Student: This site poses a mixed chemical problem. Greasy side chains and a proline sit among several acids, so a binder needs oily surface in some places and polar or positive groups in others, all on one small helical protein. The target is a GAF domain-containing protein from Bacteroidia, and the binder is a 64-residue minibinder. Here are the sequences we start from.
Target: MSKKLEKYDRLYEQIKQYIVTTEDIWARLATMEAVLHHKMQTFFWTGVYVLVDDELLVRSYQGPVACQKLRHHTGVCWAAVSSGKTVIVPNVEEFPGHIACNSASKSEIVIPLRDREGKVFGCLDVDSDRPDAFDEEDEQGLCKILSLLYSN
Starting binder: MSKILKKLEKLMEKYPKNFKKIYNRYRRVGLSKKEAKKMLALIFYGLIVDEEDEKDYEEFINSD

Predicted structure:
Amino acid sequence: MSKKLEKYDRLYEQIKQYIVTTEDIWARLATMEAVLHHKMQTFFWTGVYVLVDDELLVRSYQGPVACQKLRHHTGVCWAAVSSGKTVIVPNVEEFPGHIACNSASKSEIVIPLRDREGKVFGCLDVDSDRPDAFDEEDEQGLCKILSLLYSN
Amino acid sequence: MSKILKKLEKLMEKYPKNFKKIYNRYRRVGLSKKEAKKMLALIFYGLIVDEEDEKDYEEFINSD
């Protein structure tokens, strides 16, 4: 197992312990964001956007002030939500539709968030100030942690 | 070949690190060539869709 995946597994066990006190998904998401953002050195911004009508509205996040609202067709988050698939962008500067809420962002991973029925309701959005910071191991590790969202 | 597909292939040649890396990842997880190119069109909408391209884009995204 890679060093990165071992770190995600340790964070998974820590988060699992922290979230036993509530089943509220918003408290759980805020906890996941805080743990990940504090522990992952490449995580410059870590947050959640939720689909409300034709817009993605920010909910909880860690890092500098972000765009509160992302319009339809306006970036990587919309691609992830509309496709239902994880998006990994090695260099966001070559994505002119991207909402650059902080110019330090160089790479990004966006994972769709699903309700209990599997319907996409938003996304987890992680930006790094380093190019090429995310790969399939980040998708695997983050998806494993997100599986705790509805766990008992 | 659709106008959108031509723009995508041109961008993949111009920025091979970013576009081909993303494309190849989707291919590895089992998406067809067309499905992977649809993902690129979604991700990079702002690079490839001008006001006059919206109809071609919708036709491409919704094609089988």

Tutor: One caution first: the structures and the better-or-worse calls all come from a model that scores predicted interfaces, and nothing here has been measured. Each trial is compared with the running best, which at first is the starting binder.

Student: Trial 1 is Y26V + Y57D. On the binder's second helix, Y26 hydrogen-bonds to the backbone of the target's T86. Y57, on the fourth helix, has no lasting contact. Does the pair weaken the interaction between the binder and the target?

Tutor: Yes, the model predicts a much weaker interaction, so the starting binder stays the running best. The variant gets no reliable predicted placement, so there are no new contacts to read. Valine cannot make tyrosine's hydrogen bond, which may matter, but the two mutations came together and the blame can't be divided.

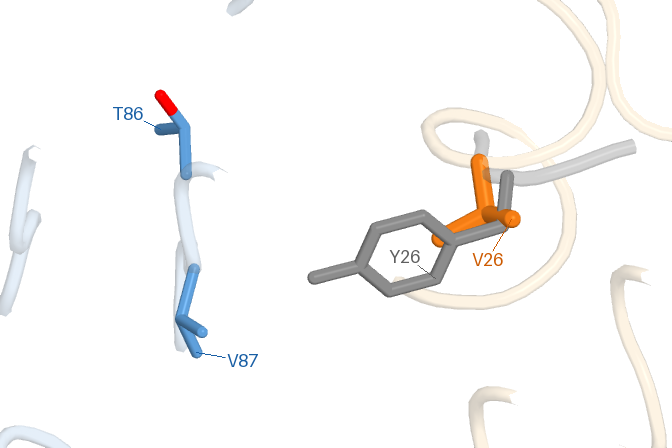
Close-up of Y26V laid onto the earlier design's pose, with the old side chain in gray, the new one in orange and the target's T86 and V87 in blue. Only one of the repeated predictions is pictured each time, with dashes for its possible hydrogen bonds; the description keeps to bonds found in a majority of the models.

Student: Trial 2 is L31Y. L31 lies in a binder loop and rests against the target's K85. Is the L31Y variant a poorer binder of the target than the running best?

Tutor: Yes, it is predicted to be plainly poorer, and the running best is unchanged. Again the model finds no dependable pose. Perhaps the larger ring is hard to fit where leucine sat, though no contacts are available to confirm it.

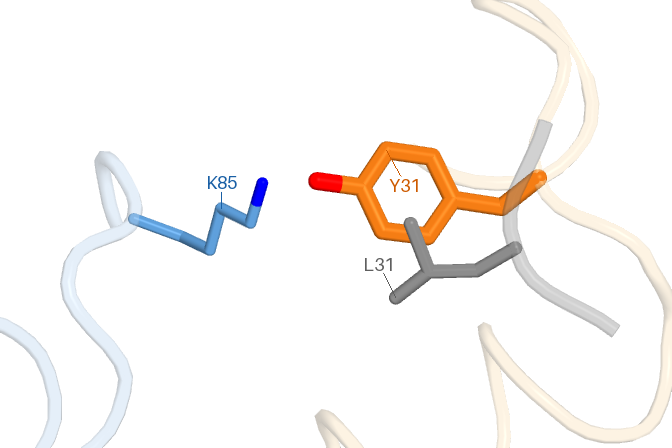
Close-up of L31Y beside the target's K85.

Student: Trial 3 is R25Y, in the middle of the second helix. R25 hydrogen-bonds to the backbone of T86, lies against I88 and E136, and forms a salt bridge with E139. Verdict on R25Y?

Tutor: Beneficial, by a plain margin in the predictions, so R25Y is carried forward. Y25 touches I88, E136 and E139, and hydrogen-bonds to E139. The likely reason is that tyrosine pairs a broad aromatic surface with a polar group, which suits a spot where a greasy residue neighbors acids.

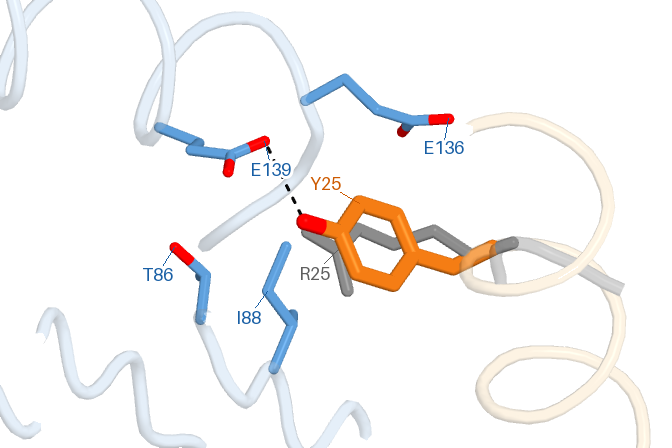
Close-up of R25Y with the target's T86, I88, E136 and E139.

Student: Trial 4 is K17I. K17, near the start of the second helix, only grazes the target's E94. Does K17I weaken the interaction?

Tutor: Yes, and the predicted loss is large, so the running best stands. No trustworthy pose emerges, and so slight an old contact doesn't explain such a drop.

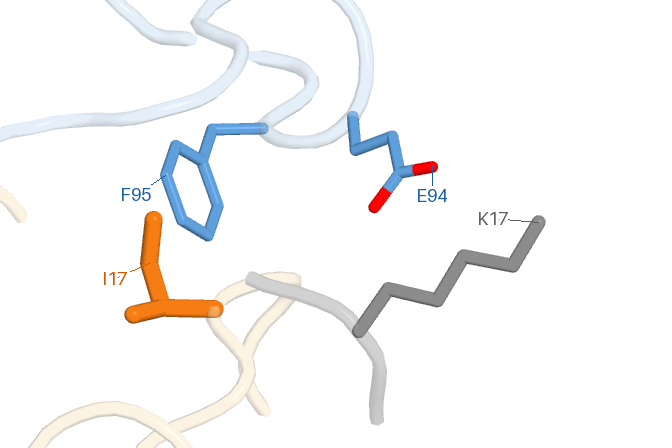
Close-up of K17I laid onto the earlier design's pose, with the target's E94 and F95.

Student: Trial 5 is F19W + L42I. F19, on the second helix, sits against the target's F95, and L42, on the third, against A79. Is this variant a poorer binder than the running best?

Tutor: Yes, a plainly poorer one by prediction, and it is dropped. Yet W19 still meets F95 and I42 still meets A79. Elsewhere, the binder's L47 gains G97 while N18 loses N91. These contacts don't explain the result, nor do they show which mutation is responsible.

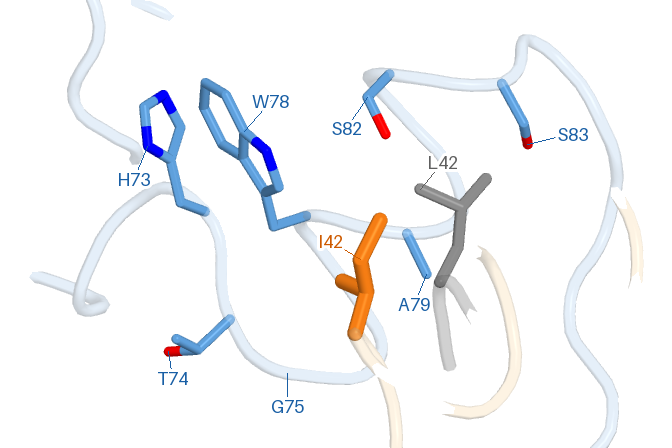
Close-up of L42I with the target's H73, T74, G75, W78, A79, S82 and S83.

Student: Trial 6 is K17E. It returns to the lysine that grazes E94, this time reversing its charge. Verdict on K17E?

Tutor: Neutral: the predicted binding is about the same, and the running best is kept. E17 has no lasting contact, and the model also drops Y15's contact with P96, N18's with N91 and I43's with A79. Since even a reversed charge is tolerated, losing lysine's charge is unlikely to be what hurt K17I.

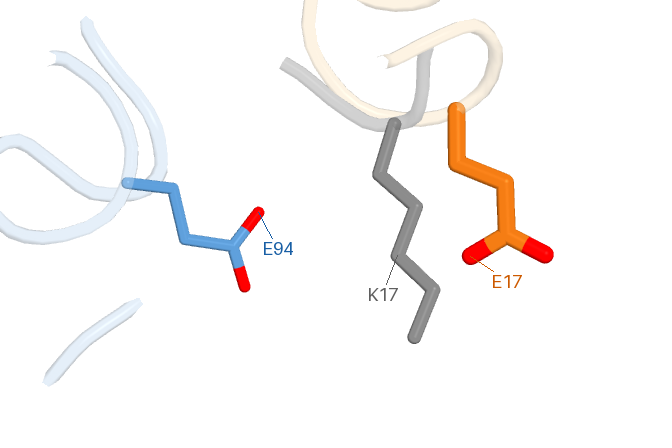
Close-up of K17E near the target's E94.

Student: Trial 7 is Y15N + N18M. In the running best, Y15, in a loop, lies against E94 and P96. N18, on the second helix, hydrogen-bonds to the backbone of N91 and touches N91 and F95. Does this pair weaken the interaction?

Tutor: No, the interaction is predicted to tighten, by a plain margin, and both mutations join the running best. N15 hydrogen-bonds to E94 and to its backbone, and M18 reaches P90, N91 and F95. A likely reading is that a small polar residue suits the acid while a greasy one suits the proline and phenylalanine, but the gain belongs to the pair.

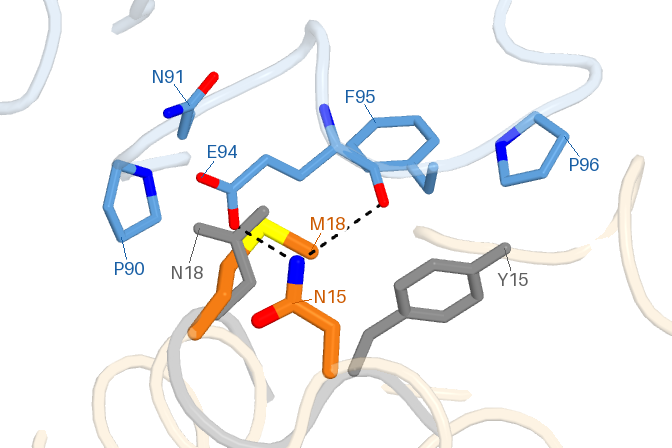
Close-up of Y15N and N18M with the target's P90, N91, E94, F95 and P96.

Student: Trial 8 is M18L. It changes the new methionine, which touches P90, N91 and F95. Is the M18L variant a poorer binder than the running best?

Tutor: No, the two are predicted to be about equivalent, so methionine stays. L18 keeps P90 and F95 but loses N91. Both side chains are greasy and similar in size, which probably explains the tie.

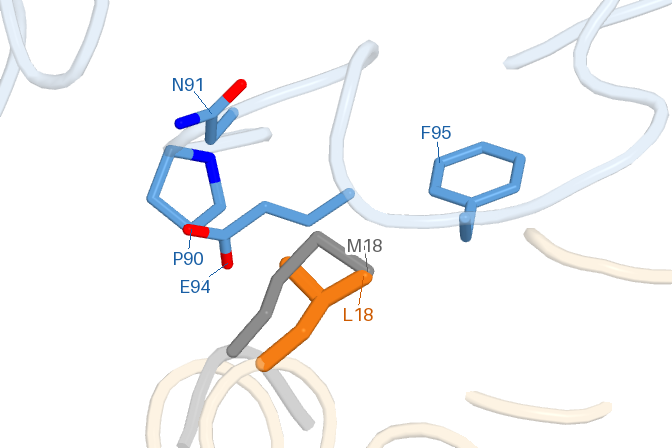
Close-up of M18L with the target's P90, N91, E94 and F95.

Student: Trial 9 is R28L + F44W. R28, on the second helix, has a salt bridge with E136, and F44, on the third, lies against F95. Verdict on R28L + F44W?

Tutor: Detrimental, with a large predicted loss, so neither is kept. The model offers no reliable pose. Uncharged leucine cannot pair with E136, which may contribute, but F44W's share is unknown.

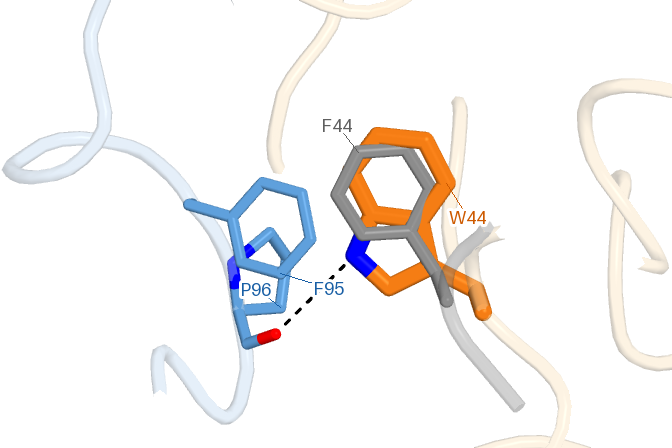
Close-up of F44W with the target's F95 and P96.

Student: Trial 10 is M18T + Y26G. M18 touches P90, N91 and F95, and Y26 still hydrogen-bonds to the backbone of T86. Does this pair weaken the interaction?

Tutor: Yes, by a large predicted margin, and the running best is unchanged. T18 keeps F95 and hydrogen-bonds to E94, but G26 touches nothing lastingly. Nearby, I22 gains V89, and V29 gains K85, including a hydrogen bond from its own backbone. N15 loses its packing and hydrogen bond with E94, and M39 loses S83. Glycine has no side chain to replace tyrosine's bond, a plausible cause, though M18T may share the blame.

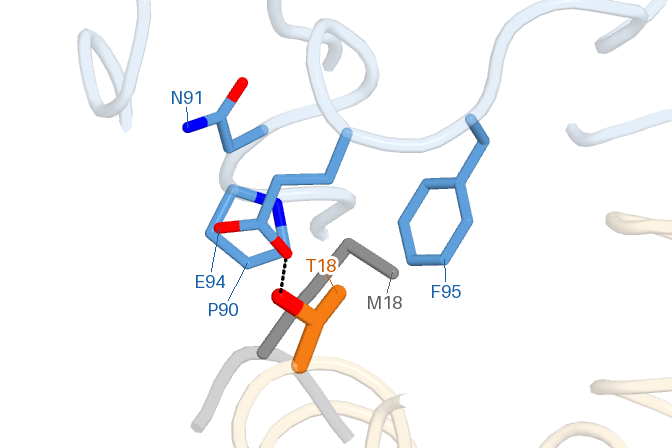
Close-up of M18T with the target's P90, N91, E94 and F95.

Student: Trial 11 is R28K + F44V. These are the residues that pair with E136 and lie against F95. Is this variant a poorer binder than the running best?

Tutor: Yes, it is predicted to be far poorer, and it is set aside. K28 keeps the salt bridge with E136, while V44 hardly reaches F95, although I43 now touches it. That casts suspicion on the smaller, non-aromatic valine, but the trial doesn't isolate it.

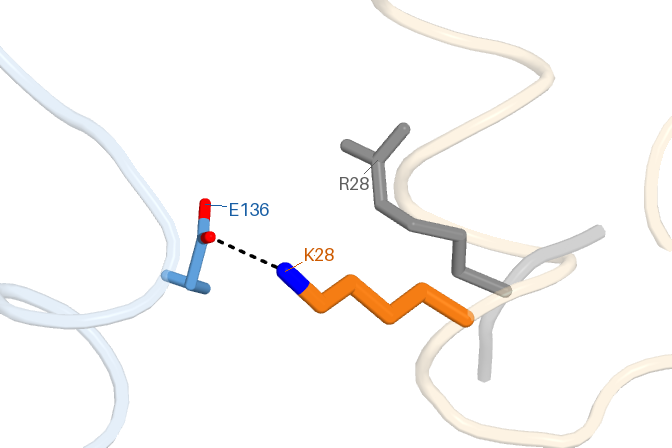
Close-up of R28K with the target's E136.

Student: Trial 12 is Y45D. Y45, on the third helix, lies against the target's H73. Verdict on Y45D?

Tutor: Detrimental, and the predicted loss is large, so tyrosine stays. No dependable pose is found. Aspartate lacks the aromatic ring that met H73, which may be the reason.

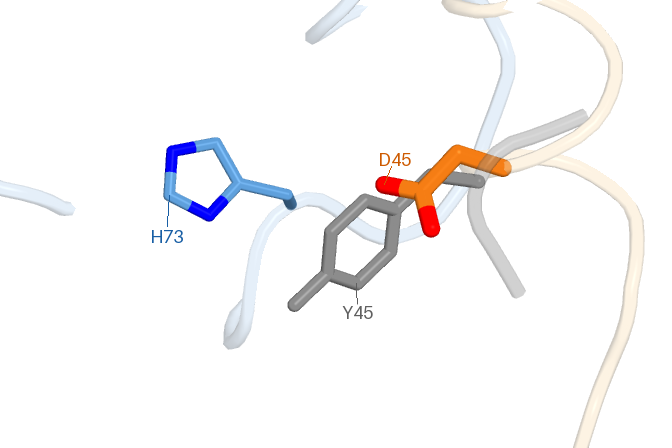
Close-up of Y45D with the target's H73.

Student: Trial 13 is K21L + E54Q. K21, on the second helix, touches P90 and has a salt bridge with D132. E54, on the fourth, just grazes H73. Does this pair weaken the interaction?

Tutor: No, the predicted interaction is essentially unaffected, and the running best is kept. L21 only skims P90, Q54 has no lasting contact, and Y25 loses I88. The salt bridge to D132 may therefore contribute little, unless E54Q makes up for its loss.

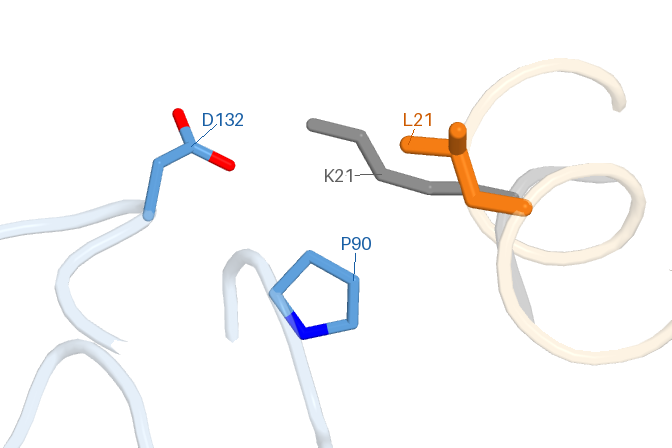
Close-up of K21L with the target's P90 and D132.

Student: Trial 14 is Y45I. It puts a greasy residue where the tyrosine meets H73. Is the Y45I variant a poorer binder than the running best?

Tutor: Yes, plainly poorer by prediction, so it is not adopted. I45 makes no lasting contact, though Y57 gains a hydrogen bond to the backbone of H73. As with Y45D, the aromatic ring beside the histidine is gone, a likely reason for both losses.

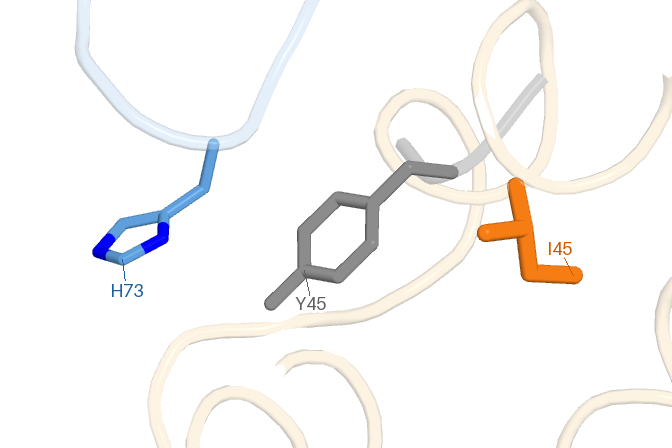
Close-up of Y45I with the target's H73.

Student: Trial 15 is Y26W + L47M. Y26 hydrogen-bonds to the backbone of T86, and L47, on the third helix, touches F95 and G97. Verdict on Y26W + L47M?

Tutor: Detrimental, with a large predicted loss, and both are rejected. The model gives no reliable pose. Tryptophan is aromatic but lacks tyrosine's hydroxyl, which may matter, though L47M could also be at fault.

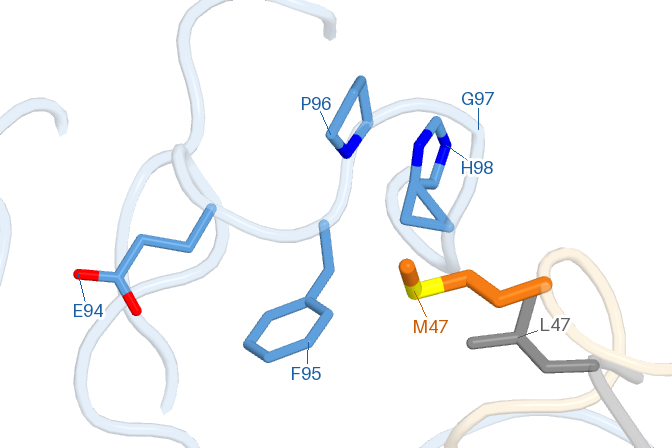
Close-up of L47M with the target's E94, F95, P96, G97 and H98.

Student: Trial 16 is I43F. I43, on the third helix, sits against A79 and V87. Does I43F weaken the interaction?

Tutor: Yes, the model expects a much weaker one, and isoleucine stays. No trustworthy pose appears. The bulkier ring may simply not fit there.

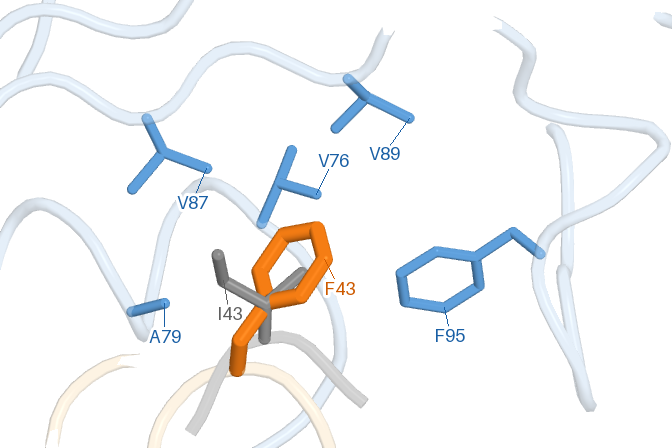
Close-up of I43F with the target's V76, A79, V87, V89 and F95.

Student: Trial 17 is V29K. V29, near the end of the second helix, has no lasting contact in the running best. Is the V29K variant a poorer binder?

Tutor: No, it is predicted to be a plainly better one, and it becomes the running best. K29 forms a salt bridge with E139, while N15 loses its packing against E94. Placing a positive charge near an acid is the likely source of the gain.

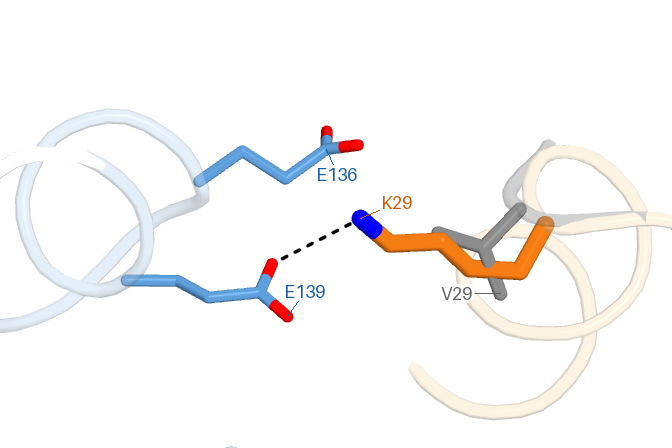
Close-up of V29K with the target's E136 and E139.

Student: So where does the design end up?

Tutor: The overall best carries R25Y, Y15N, N18M and V29K, and it is predicted to bind far better than the starting binder.
Final binder: MSKILKKLEKLMEKNPKMFKKIYNYYRRKGLSKKEAKKMLALIFYGLIVDEEDEKDYEEFINSD

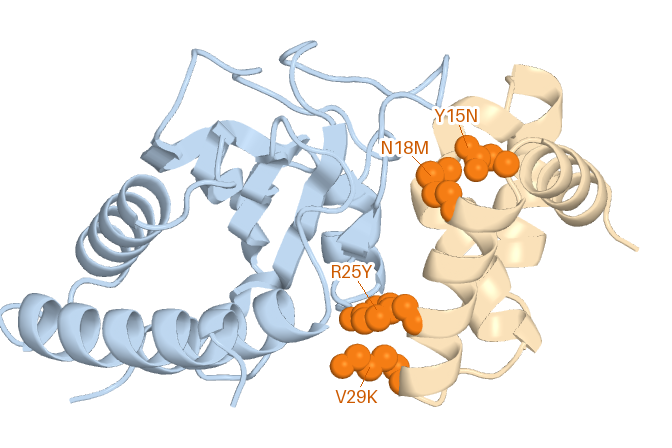
The whole final complex, with the target in pale blue, the binder in pale orange and the side chains that differ from the start as orange spheres.

Student: What does this target want from a binder?

Tutor: Along the second helix, the predictions favor a greasy residue at 18, methionine or leucine, against P90 and F95. They favor tyrosine at 25, beside I88 and the acids, and lysine at 29 for E139. Keep Y26, since valine, glycine and tryptophan all came with large predicted losses, though always alongside another mutation. A positive residue at 28 suits E136, but that position was never tested alone. In the loop before this helix, asparagine at 15 suits E94, with its gain shared with N18M.

On the third helix, keep isoleucine at 43 against A79 and V87, and tyrosine at 45 against H73. Phenylalanine at 44 looks worth keeping for F95, though both replacements came in pairs. In the loop between these helices, keep leucine at 31.

Avoid a larger ring at 31 or 43, the loss of the ring at 45, and isoleucine at 17, where glutamate is tolerated. Position 21 seems more forgiving, with the caution that its one trial also changed E54.